A glutamate stands out on the surface considered here, a negative charge on a strand surrounded by isoleucine, valine and leucine side chains. It belongs to the pilus assembly protein PilZ from Methylobacterium iners, and the binder is a nanobody of 125 residues. All structures are computed, and every effect on binding is inferred from them rather than measured.

The target, possibly a single domain of the protein, has this sequence: MDANLRKFPRQNAFKIGVIRIDNCSPDIECLIWDDSEAGARIEPIGEDAVPDEFELFLDDLQARRSCRVIWRQGRKIGVVFTV

The starting nanobody is: EVQLVESGGGLVQPGGSLRLSCAASGFTISSYQMAWFRQAPGKEREGVSGILPRHDATYYADSVKGRFTISSDNAKNTVYLQMNSLRPEDTAVYYCARGRLRISGYFLPSSYDYWGKGTLVTVSS

Co-folded model of the target and the binder:
Amino acid sequence: MDANLRKFPRQNAFKIGVIRIDNCSPDIECLIWDDSEAGARIEPIGEDAVPDEFELFLDDLQARRSCRVIWRQGRKIGVVFTV
Amino acid sequence: EVQLVESGGGLVQPGGSLRLSCAASGFTISSYQMAWFRQAPGKEREGVSGILPRHDATYYADSVKGRFTISSDNAKNTVYLQMNSLRPEDTAVYYCARGRLRISGYFLPSSYDYWGKGTLVTVSS
């Protein structure tokens, strides 16, 4: 099966996410480049440091998942969902 | 002084193509969110496409998906809009806009703080 069928091209390459570190830190907007049941590839917007563990809001901010970073490459971060 | 200067508009037949340019000065586009809006006669200004050049992240209105492509050249401090398969309903004044580096509300005109004067695109037989 063709990924991203040509009849329905994916125009926006990302979804919008929000990173929450804790209740005392400002939330950080991010781009979600890919996501699956097991994890996501994300890119924080801005210059704020993103720790190795955090909460990610996705699915139009309707879902909340606990995350652990498994790799970093430039501004992109690979995470796994821990619950 | 912040300036945005659009160019590349003109008269084109349906099915044709145009490439719009937005030359920015007084700031570095890679530090901002850049977008194209358009306003047709009798209609409200609407978002067309935008880009976060630092992130190479692009977005499009549903009405232009698959036909228009936004890009940037950071060395030239310029944003482009390649418009293919043009239709009469694409006729409008096209505006380049600069906004805060934020993704929420990316098609709200109020998210953008500087605007060019616009370039007219007319799609007609």

Numbering runs sequentially along each chain, without an antibody scheme. The glutamate is the target's Glu29, and the nanobody's CDR3 hydrogen-bonds to it through Ile103 and Ser104. Ile103 also rests against the target's Phe14, Ile16 and Ile45. CDR2 reaches from the target's Phe14 and Trp33 across Leu31 to Glu43, Glu47 and Arg75. All mutations are in the nanobody. Each mutant is built from and compared with the reference, the best design so far, which changes only when a mutant outperforms it.

We begin with p.Leu52Trp and p.Arg54Gln in CDR2, which make binding far less likely, by the model. Leu52 only grazes the target's Ile45, while Arg54 forms a salt bridge with Glu47 and lies against the like-charged Arg75. The mutant cannot be placed reliably, so its contacts are unknown. The bulky indole or the removal of the charge could be responsible.

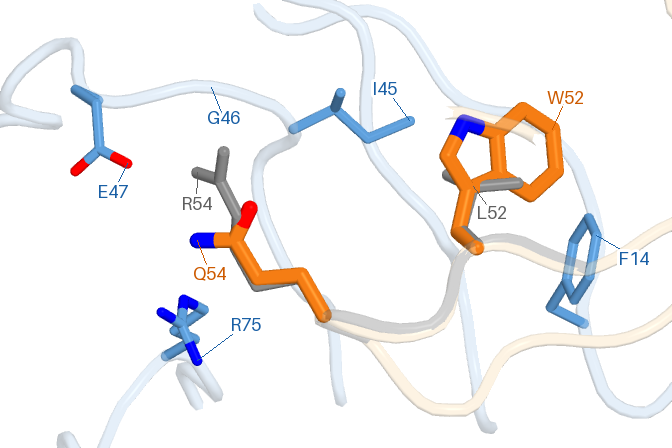
Here p.Arg54Gln and p.Leu52Trp are laid onto the earlier pose near the target's Phe14, Ile45, Glu47 and Arg75, with old side chains gray, new ones orange and target residues blue. The close-ups each come from a single predicted structure, whose polar contacts are dashed; only those that persist from model to model count as bonds in the text.

With p.Leu101Met and p.Ser104Arg in CDR3, predicted binding is improved. Position 101 remains peripheral, near the target's Ile45. Ser104 offers Glu29 hydrogen bonds, whereas Arg104 keeps the backbone bond, forms a salt bridge and lays its long side chain against Val18. Arginine plausibly suits an acid with hydrophobic neighbours, although its effect is not isolated. This mutant becomes the reference.

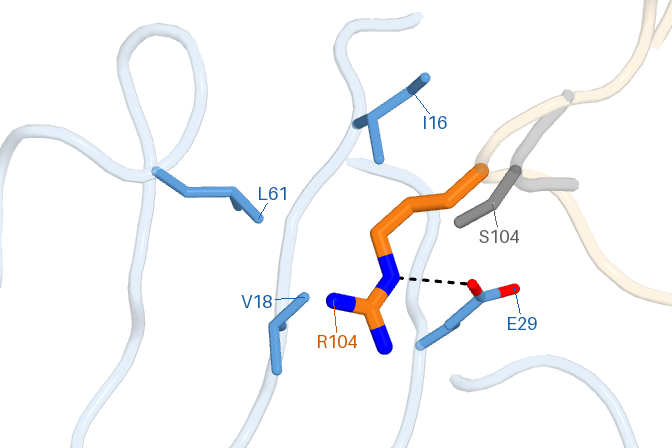
The p.Ser104Arg mutation is shown with the target's Ile16, Val18, Glu29 and Leu61.

Combining p.Arg54Gly in CDR2 with p.Arg104Ser in CDR3 is expected to reduce affinity greatly. Gly54 makes a backbone hydrogen bond to the target's Arg75 but has no side chain to reach Glu47. Ser104 returns to hydrogen bonding with Glu29 and gives up Val18. Both loops thus lose a salt bridge, and either loss may contribute.

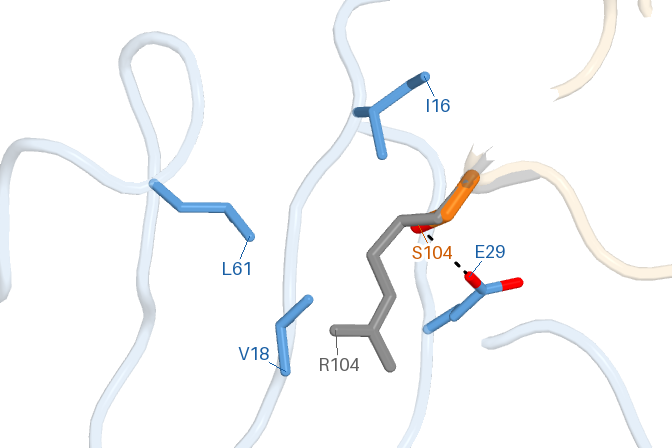
Position 104 is drawn for p.Arg104Ser beside the target's Ile16, Val18, Glu29 and Leu61.

The CDR3 pair p.Arg102Lys and p.Arg104Tyr is predicted to destabilize the complex. Lysine, like arginine at 102, only brushes the target's Glu29. Tyr104 keeps the backbone bond to Glu29 and reaches Leu61, but loses the salt bridge and the Val18 contact. A ring seems to be an incomplete substitute for the charge.

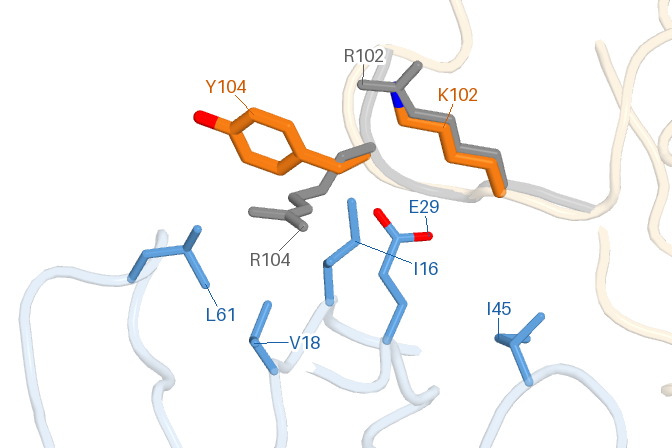
The target's Ile16, Val18, Glu29, Ile45 and Leu61 accompany p.Arg104Tyr and p.Arg102Lys.

For p.Ala57Leu with p.Thr58Tyr in CDR2, predicted binding is sharply reduced. In the reference, the methyl group of Ala57 sits against the target's Phe14 and Trp33, and Thr58 skims the loop around Asn12. No dependable complex emerges for the mutant. Both side chains grow, so crowding is a reasonable guess.

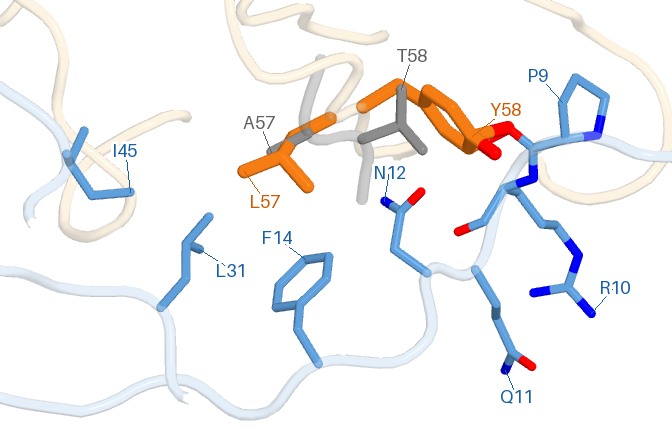
This view shows p.Ala57Leu and p.Thr58Tyr with target residues including Pro9, Gln11, Asn12, Phe14 and Leu31.

A nanobody carrying p.Leu52Pro in CDR2 and p.Arg104Ser in CDR3 is much less likely to bind, by the model. Its position is uncertain, so neither the light touch on the target's Ile45 nor the bonds to Glu29 can be followed. Earlier designs dock with Ser104, which casts suspicion on proline: its ring restricts the backbone and could reshape CDR2.

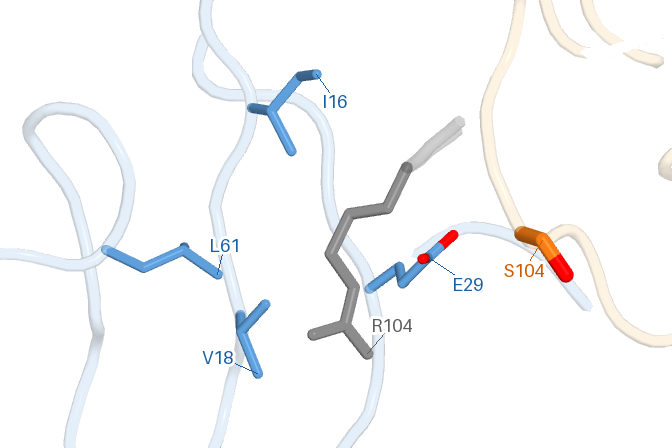
The p.Arg104Ser mutation is overlaid on the earlier pose by the target's Ile16, Val18, Glu29 and Leu61.

Introducing p.Arg102Ile and p.Arg104Asn into CDR3 is predicted to destabilize the complex severely. Both arginines lie by the target's Glu29, Arg102 loosely and Arg104 in a salt bridge. The model finds no convincing arrangement for the mutant. Removing both positive charges may weaken the attraction to this acid.

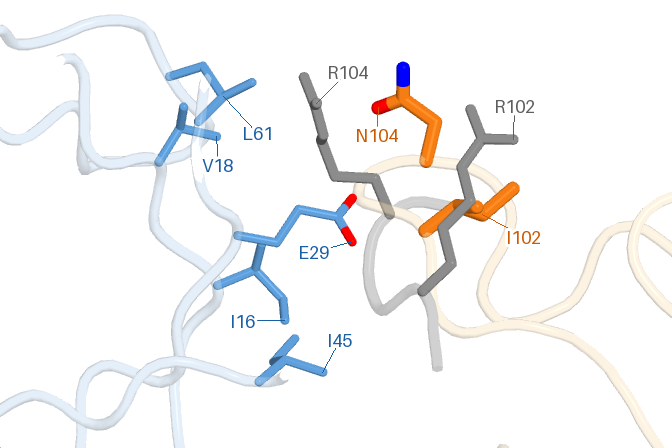
Here p.Arg104Asn and p.Arg102Ile appear with the target's Ile16, Val18, Glu29, Ile45 and Leu61.

Together, p.Arg54Asn in CDR2 and p.Tyr106Met in CDR3 are expected to reduce affinity. Asn54 makes a backbone hydrogen bond to the target's Arg75, but the bridge to Glu47 is gone. Tyr106 rests firmly on Ile16, which Met106 hardly reaches. A flexible chain may cover this hydrophobic spot less well than a flat ring, though the two losses cannot be separated.

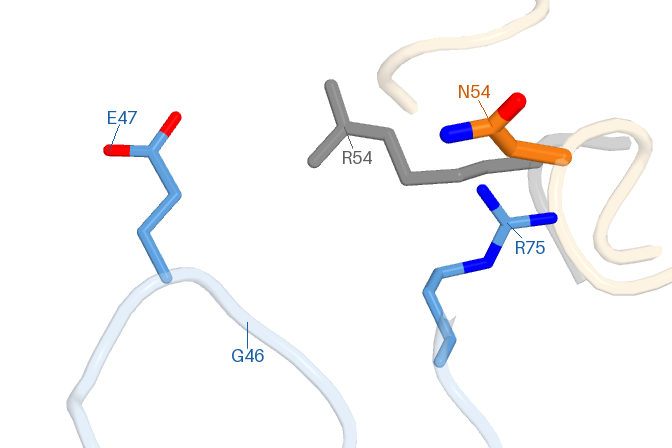
The target's Gly46, Glu47 and Arg75 are drawn around p.Arg54Asn.

With p.Met101Leu and p.Ile103Leu in CDR3, predicted binding is greatly improved. Position 101 regains its original residue and lightly touches the target's Ile45 and Gly46. Leu103 keeps the isoleucine's contacts with Phe14, Ile16, Glu29, Leu31 and Ile45, including the backbone bond to Glu29, and adds Cys30. Elsewhere, the nanobody's Ala57 gains the target's Leu31, and Tyr106 gains Phe14. Leucine branches farther from the backbone than isoleucine, which may let the whole interface settle more closely. Both mutations enter the reference.

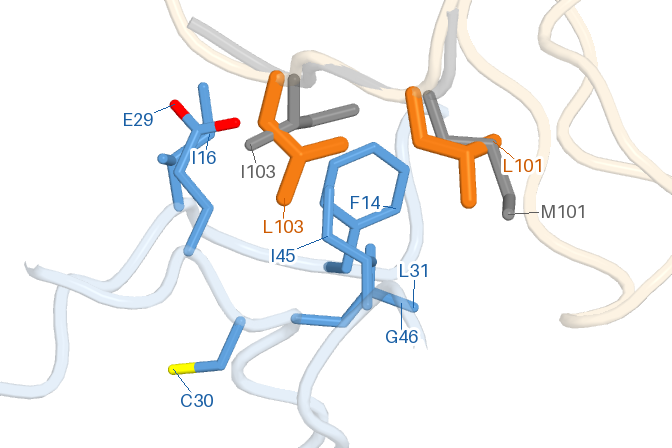
The mutations p.Ile103Leu and p.Met101Leu are shown with target residues including Phe14, Ile16, Glu29, Cys30, Leu31 and Ile45.

The pairing of p.Ala57Asp in CDR2 and p.Tyr106Phe in CDR3 makes binding far less likely, by the model. Ala57 is surrounded by the target's Phe14, Leu31 and Trp33, while Tyr106 covers Phe14 and Ile16. The mutant has no trustworthy placement. Burying a carboxylate among nonpolar groups is costly, so aspartate is the likelier cause, but the missing hydroxyl at 106 is not tested alone.

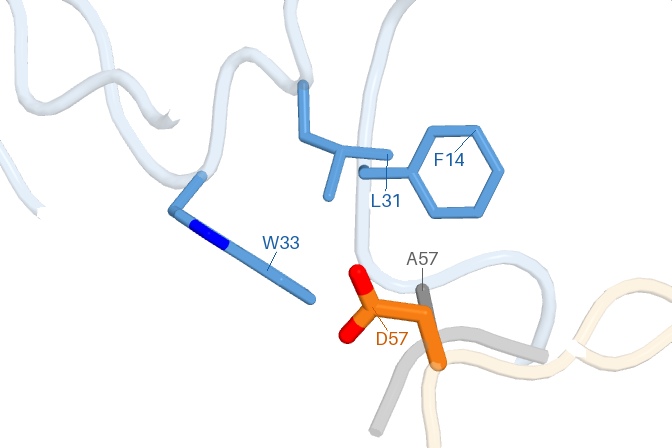
An overlay on the earlier pose places p.Ala57Asp by the target's Phe14, Leu31 and Trp33.

For p.Leu52Asn in CDR2 with p.Arg104Phe in CDR3, a large reduction in affinity is expected. Phenylalanine cannot reproduce the salt bridge to the target's Glu29, and the docking is too uncertain to show what it does instead. Leu52 scarcely meets Ile45, yet every replacement tried comes with an unresolved complex. It may support the loop's shape, though each replacement has a companion mutation.

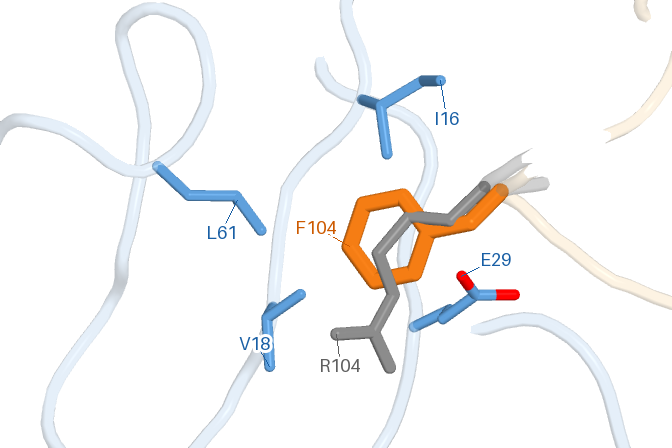
Laid onto the earlier pose, p.Arg104Phe is seen with the target's Ile16, Val18, Glu29 and Leu61.

With p.Arg54Gln and p.Thr58Ser in CDR2, predicted binding is essentially unchanged, and the reference stays. Gln54 replaces the salt bridge to the target's Glu47 with a hydrogen bond and still leans on Arg75, now without charge repulsion. Ser58 remains marginal, near Asn12 and Phe14. Position 54 evidently need not be positive, which points to Trp52 as the likelier problem in the first mutant.

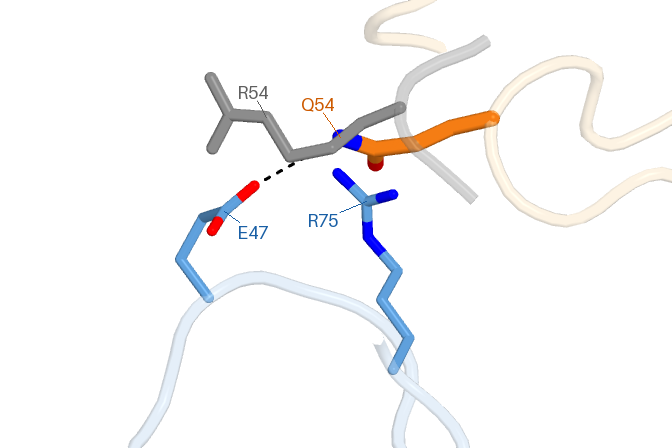
The p.Arg54Gln mutation is drawn with the target's Glu47 and Arg75.

The neighbouring CDR2 mutations p.Arg54Glu and p.His55Tyr are predicted to stabilize the complex. Glu54 gives up the target's Glu47 for a salt bridge and a backbone hydrogen bond with Arg75, turning a repulsion into an attraction. Tyr55 loses the histidine's hydrogen bond to Glu43 but stays against Leu31, Glu43 and Ile45, extends to Arg75 and bonds to the backbone of Gly46. The nanobody's Leu101 also closes onto Ile45. Charge matching and a longer ring may both help, and the pair is carried forward.

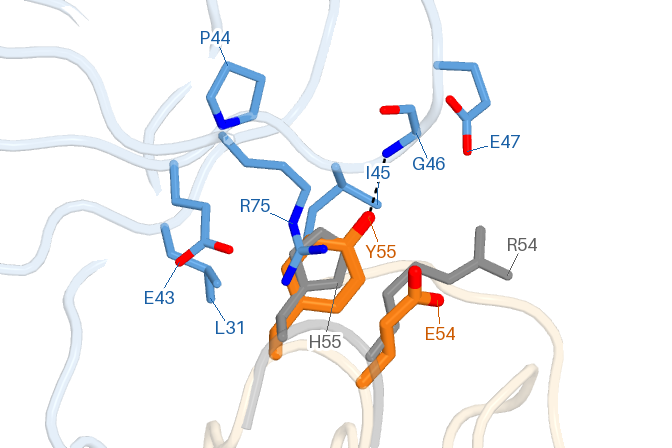
Here p.His55Tyr and p.Arg54Glu are shown with target residues including Leu31, Glu43, Ile45, Gly46, Glu47 and Arg75.

In CDR3, p.Arg102Tyr and p.Leu103His leave the nanobody far less likely to bind, by the model. Arg102 has little contact with the target's Glu29, but Leu103 fills the hydrophobic patch of Phe14, Ile16, Leu31 and Ile45. The mutant's pose is unresolved. A polar imidazole probably fits that patch poorly, and losing the charge at 102 may add to the cost.

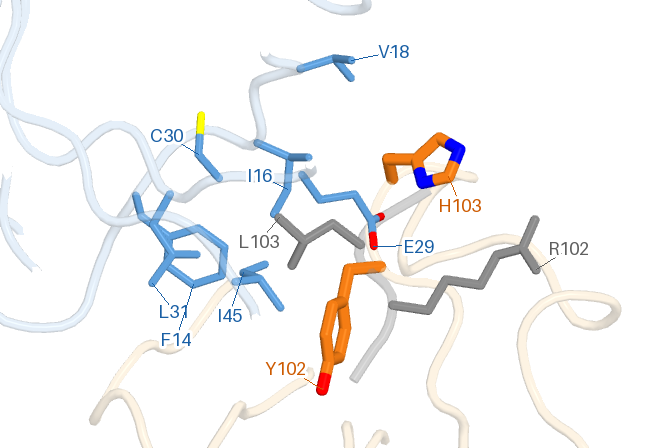
The view of p.Leu103His and p.Arg102Tyr includes the target's Phe14, Ile16, Glu29, Cys30, Leu31 and Ile45.

When p.Asp56Trp in CDR2 joins p.Leu101Tyr in CDR3, predicted binding is strongly reduced. Asp56 lies at the fringe, just reaching the target's Trp33, and Leu101 rests against Ile45. The model cannot settle on a complex for the mutant. The large rings might crowd the interface or distort the loops, but the known contacts do not decide the matter.

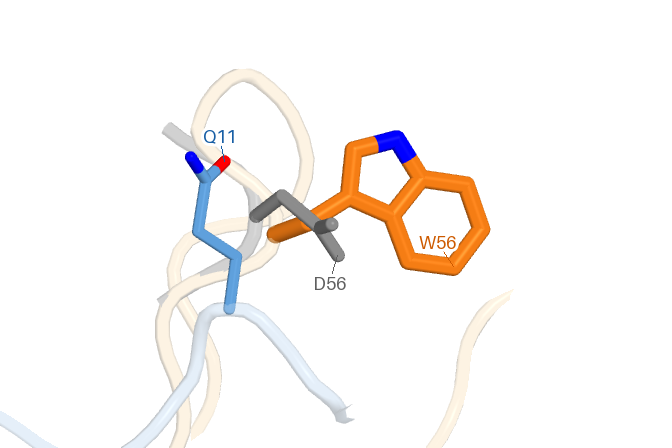
The p.Asp56Trp mutation is superimposed on the earlier pose with the target's Gln11.

The combination of p.Glu54Lys in CDR2 and p.Arg104Phe in CDR3 is expected to reduce affinity. Lys54 bridges to the target's Glu47 and keeps the backbone bond to Arg75, but again puts like charges together. Phe104 touches Ile16 as well as the arginine's Val18, Glu29 and Leu61, yet loses both the salt bridge and the backbone bond to Glu29. The nanobody's Leu103 and Tyr106 also part from Phe14. Added nonpolar contact apparently does not repay these losses.

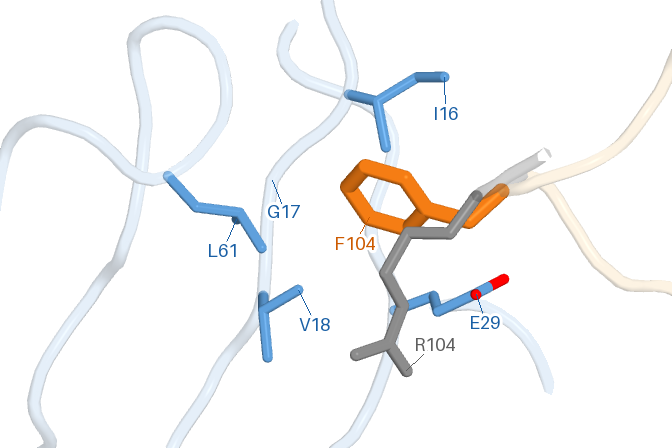
The target's Ile16, Gly17, Val18, Glu29 and Leu61 are shown around p.Arg104Phe.

Making p.Tyr55Trp in CDR2 and p.Arg102Gln in CDR3 is predicted to destabilize the complex markedly. Trp55 keeps the tyrosine's neighbours and lies against the target's Gly46, while its hydrogen bond moves from the backbone of Gly46 to that of Pro44. Gln102, like arginine, only brushes Glu29, and the nanobody's Tyr106 loses Phe14. These modest contact changes do not explain so large an effect.

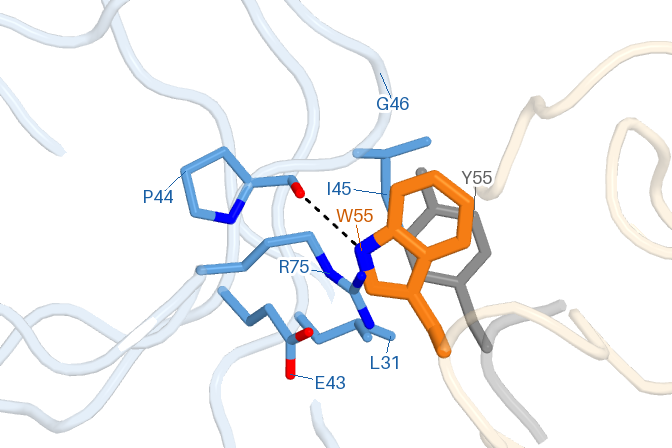
The p.Tyr55Trp mutation appears with the target's Leu31, Glu43, Pro44, Ile45, Gly46 and Arg75.

With p.Tyr55Asp in CDR2 and p.Leu103Ala in CDR3, binding is far less likely, by the model. Tyr55 and Leu103 both cover the target's Leu31 and Ile45, and no reliable complex is found without them. Alanine presumably leaves the hydrophobic patch underfilled, while aspartate would bring a negative charge near Glu43.

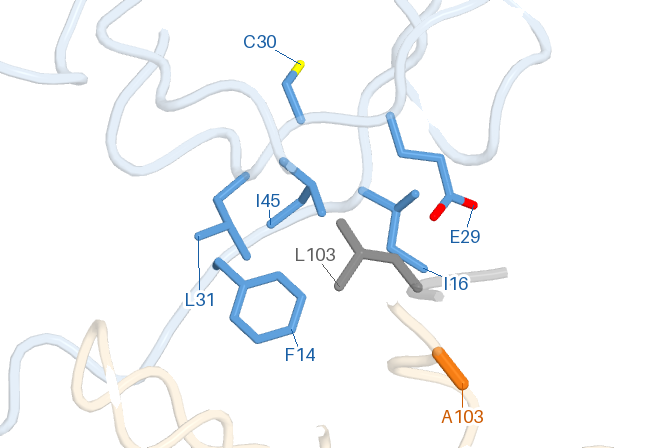
On the earlier pose, p.Leu103Ala is drawn with the target's Phe14, Ile16, Glu29, Cys30, Leu31 and Ile45.

The best design overall differs from the start by p.Arg54Glu, p.His55Tyr, p.Ile103Leu and p.Ser104Arg. Its interface is modelled with confidence, and its predicted binding is greatly improved over the starting nanobody's.

Its sequence is: EVQLVESGGGLVQPGGSLRLSCAASGFTISSYQMAWFRQAPGKEREGVSGILPEYDATYYADSVKGRFTISSDNAKNTVYLQMNSLRPEDTAVYYCARGRLRLRGYFLPSSYDYWGKGTLVTVSS

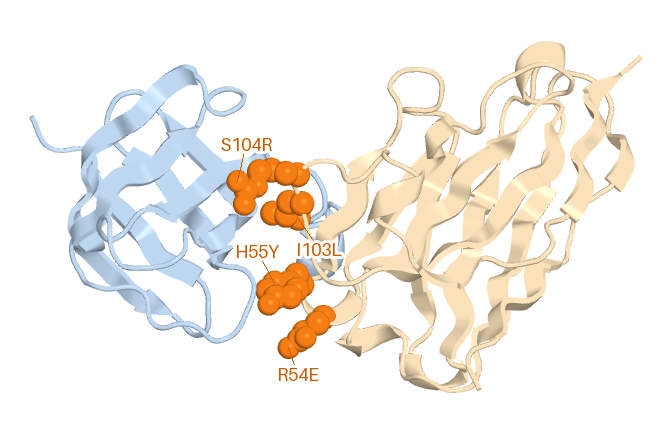
The whole final complex is shown with the target pale blue, the nanobody pale orange and the side chains that differ from the start as orange spheres.

What does this target want from a binder? Because the mutations come in pairs, the preferences at single positions are inferences. In CDR3, the predictions favor leucine at 103 to fill the target's patch of Phe14, Ile16, Leu31 and Ile45, and arginine at 104 to pair with Glu29 while covering Val18 and Leu61. Both residues also hold Glu29 through backbone hydrogen bonds. Tyr106 and Leu101 extend the hydrophobic cover.

In CDR2, the predictions favor glutamate at 54 facing the target's Arg75, together with tyrosine at 55 to span Leu31 and Ile45 and bond to the Gly46 backbone. They also favor a small nonpolar residue at 57, against the target's Phe14, Leu31 and Trp33, with the nanobody's Tyr59 alongside on Phe14.

They weigh against polar or undersized residues at 103, loss of the charge at 104, tryptophan or aspartate at 55, and bulk or charge at 57. Large rings at 56, 58 and 101 appear only in mutants with much poorer predicted binding. The nanobody's Leu52 and Arg102 are also best kept: they hardly touch the target, yet every mutant that replaces either is predicted to bind less well.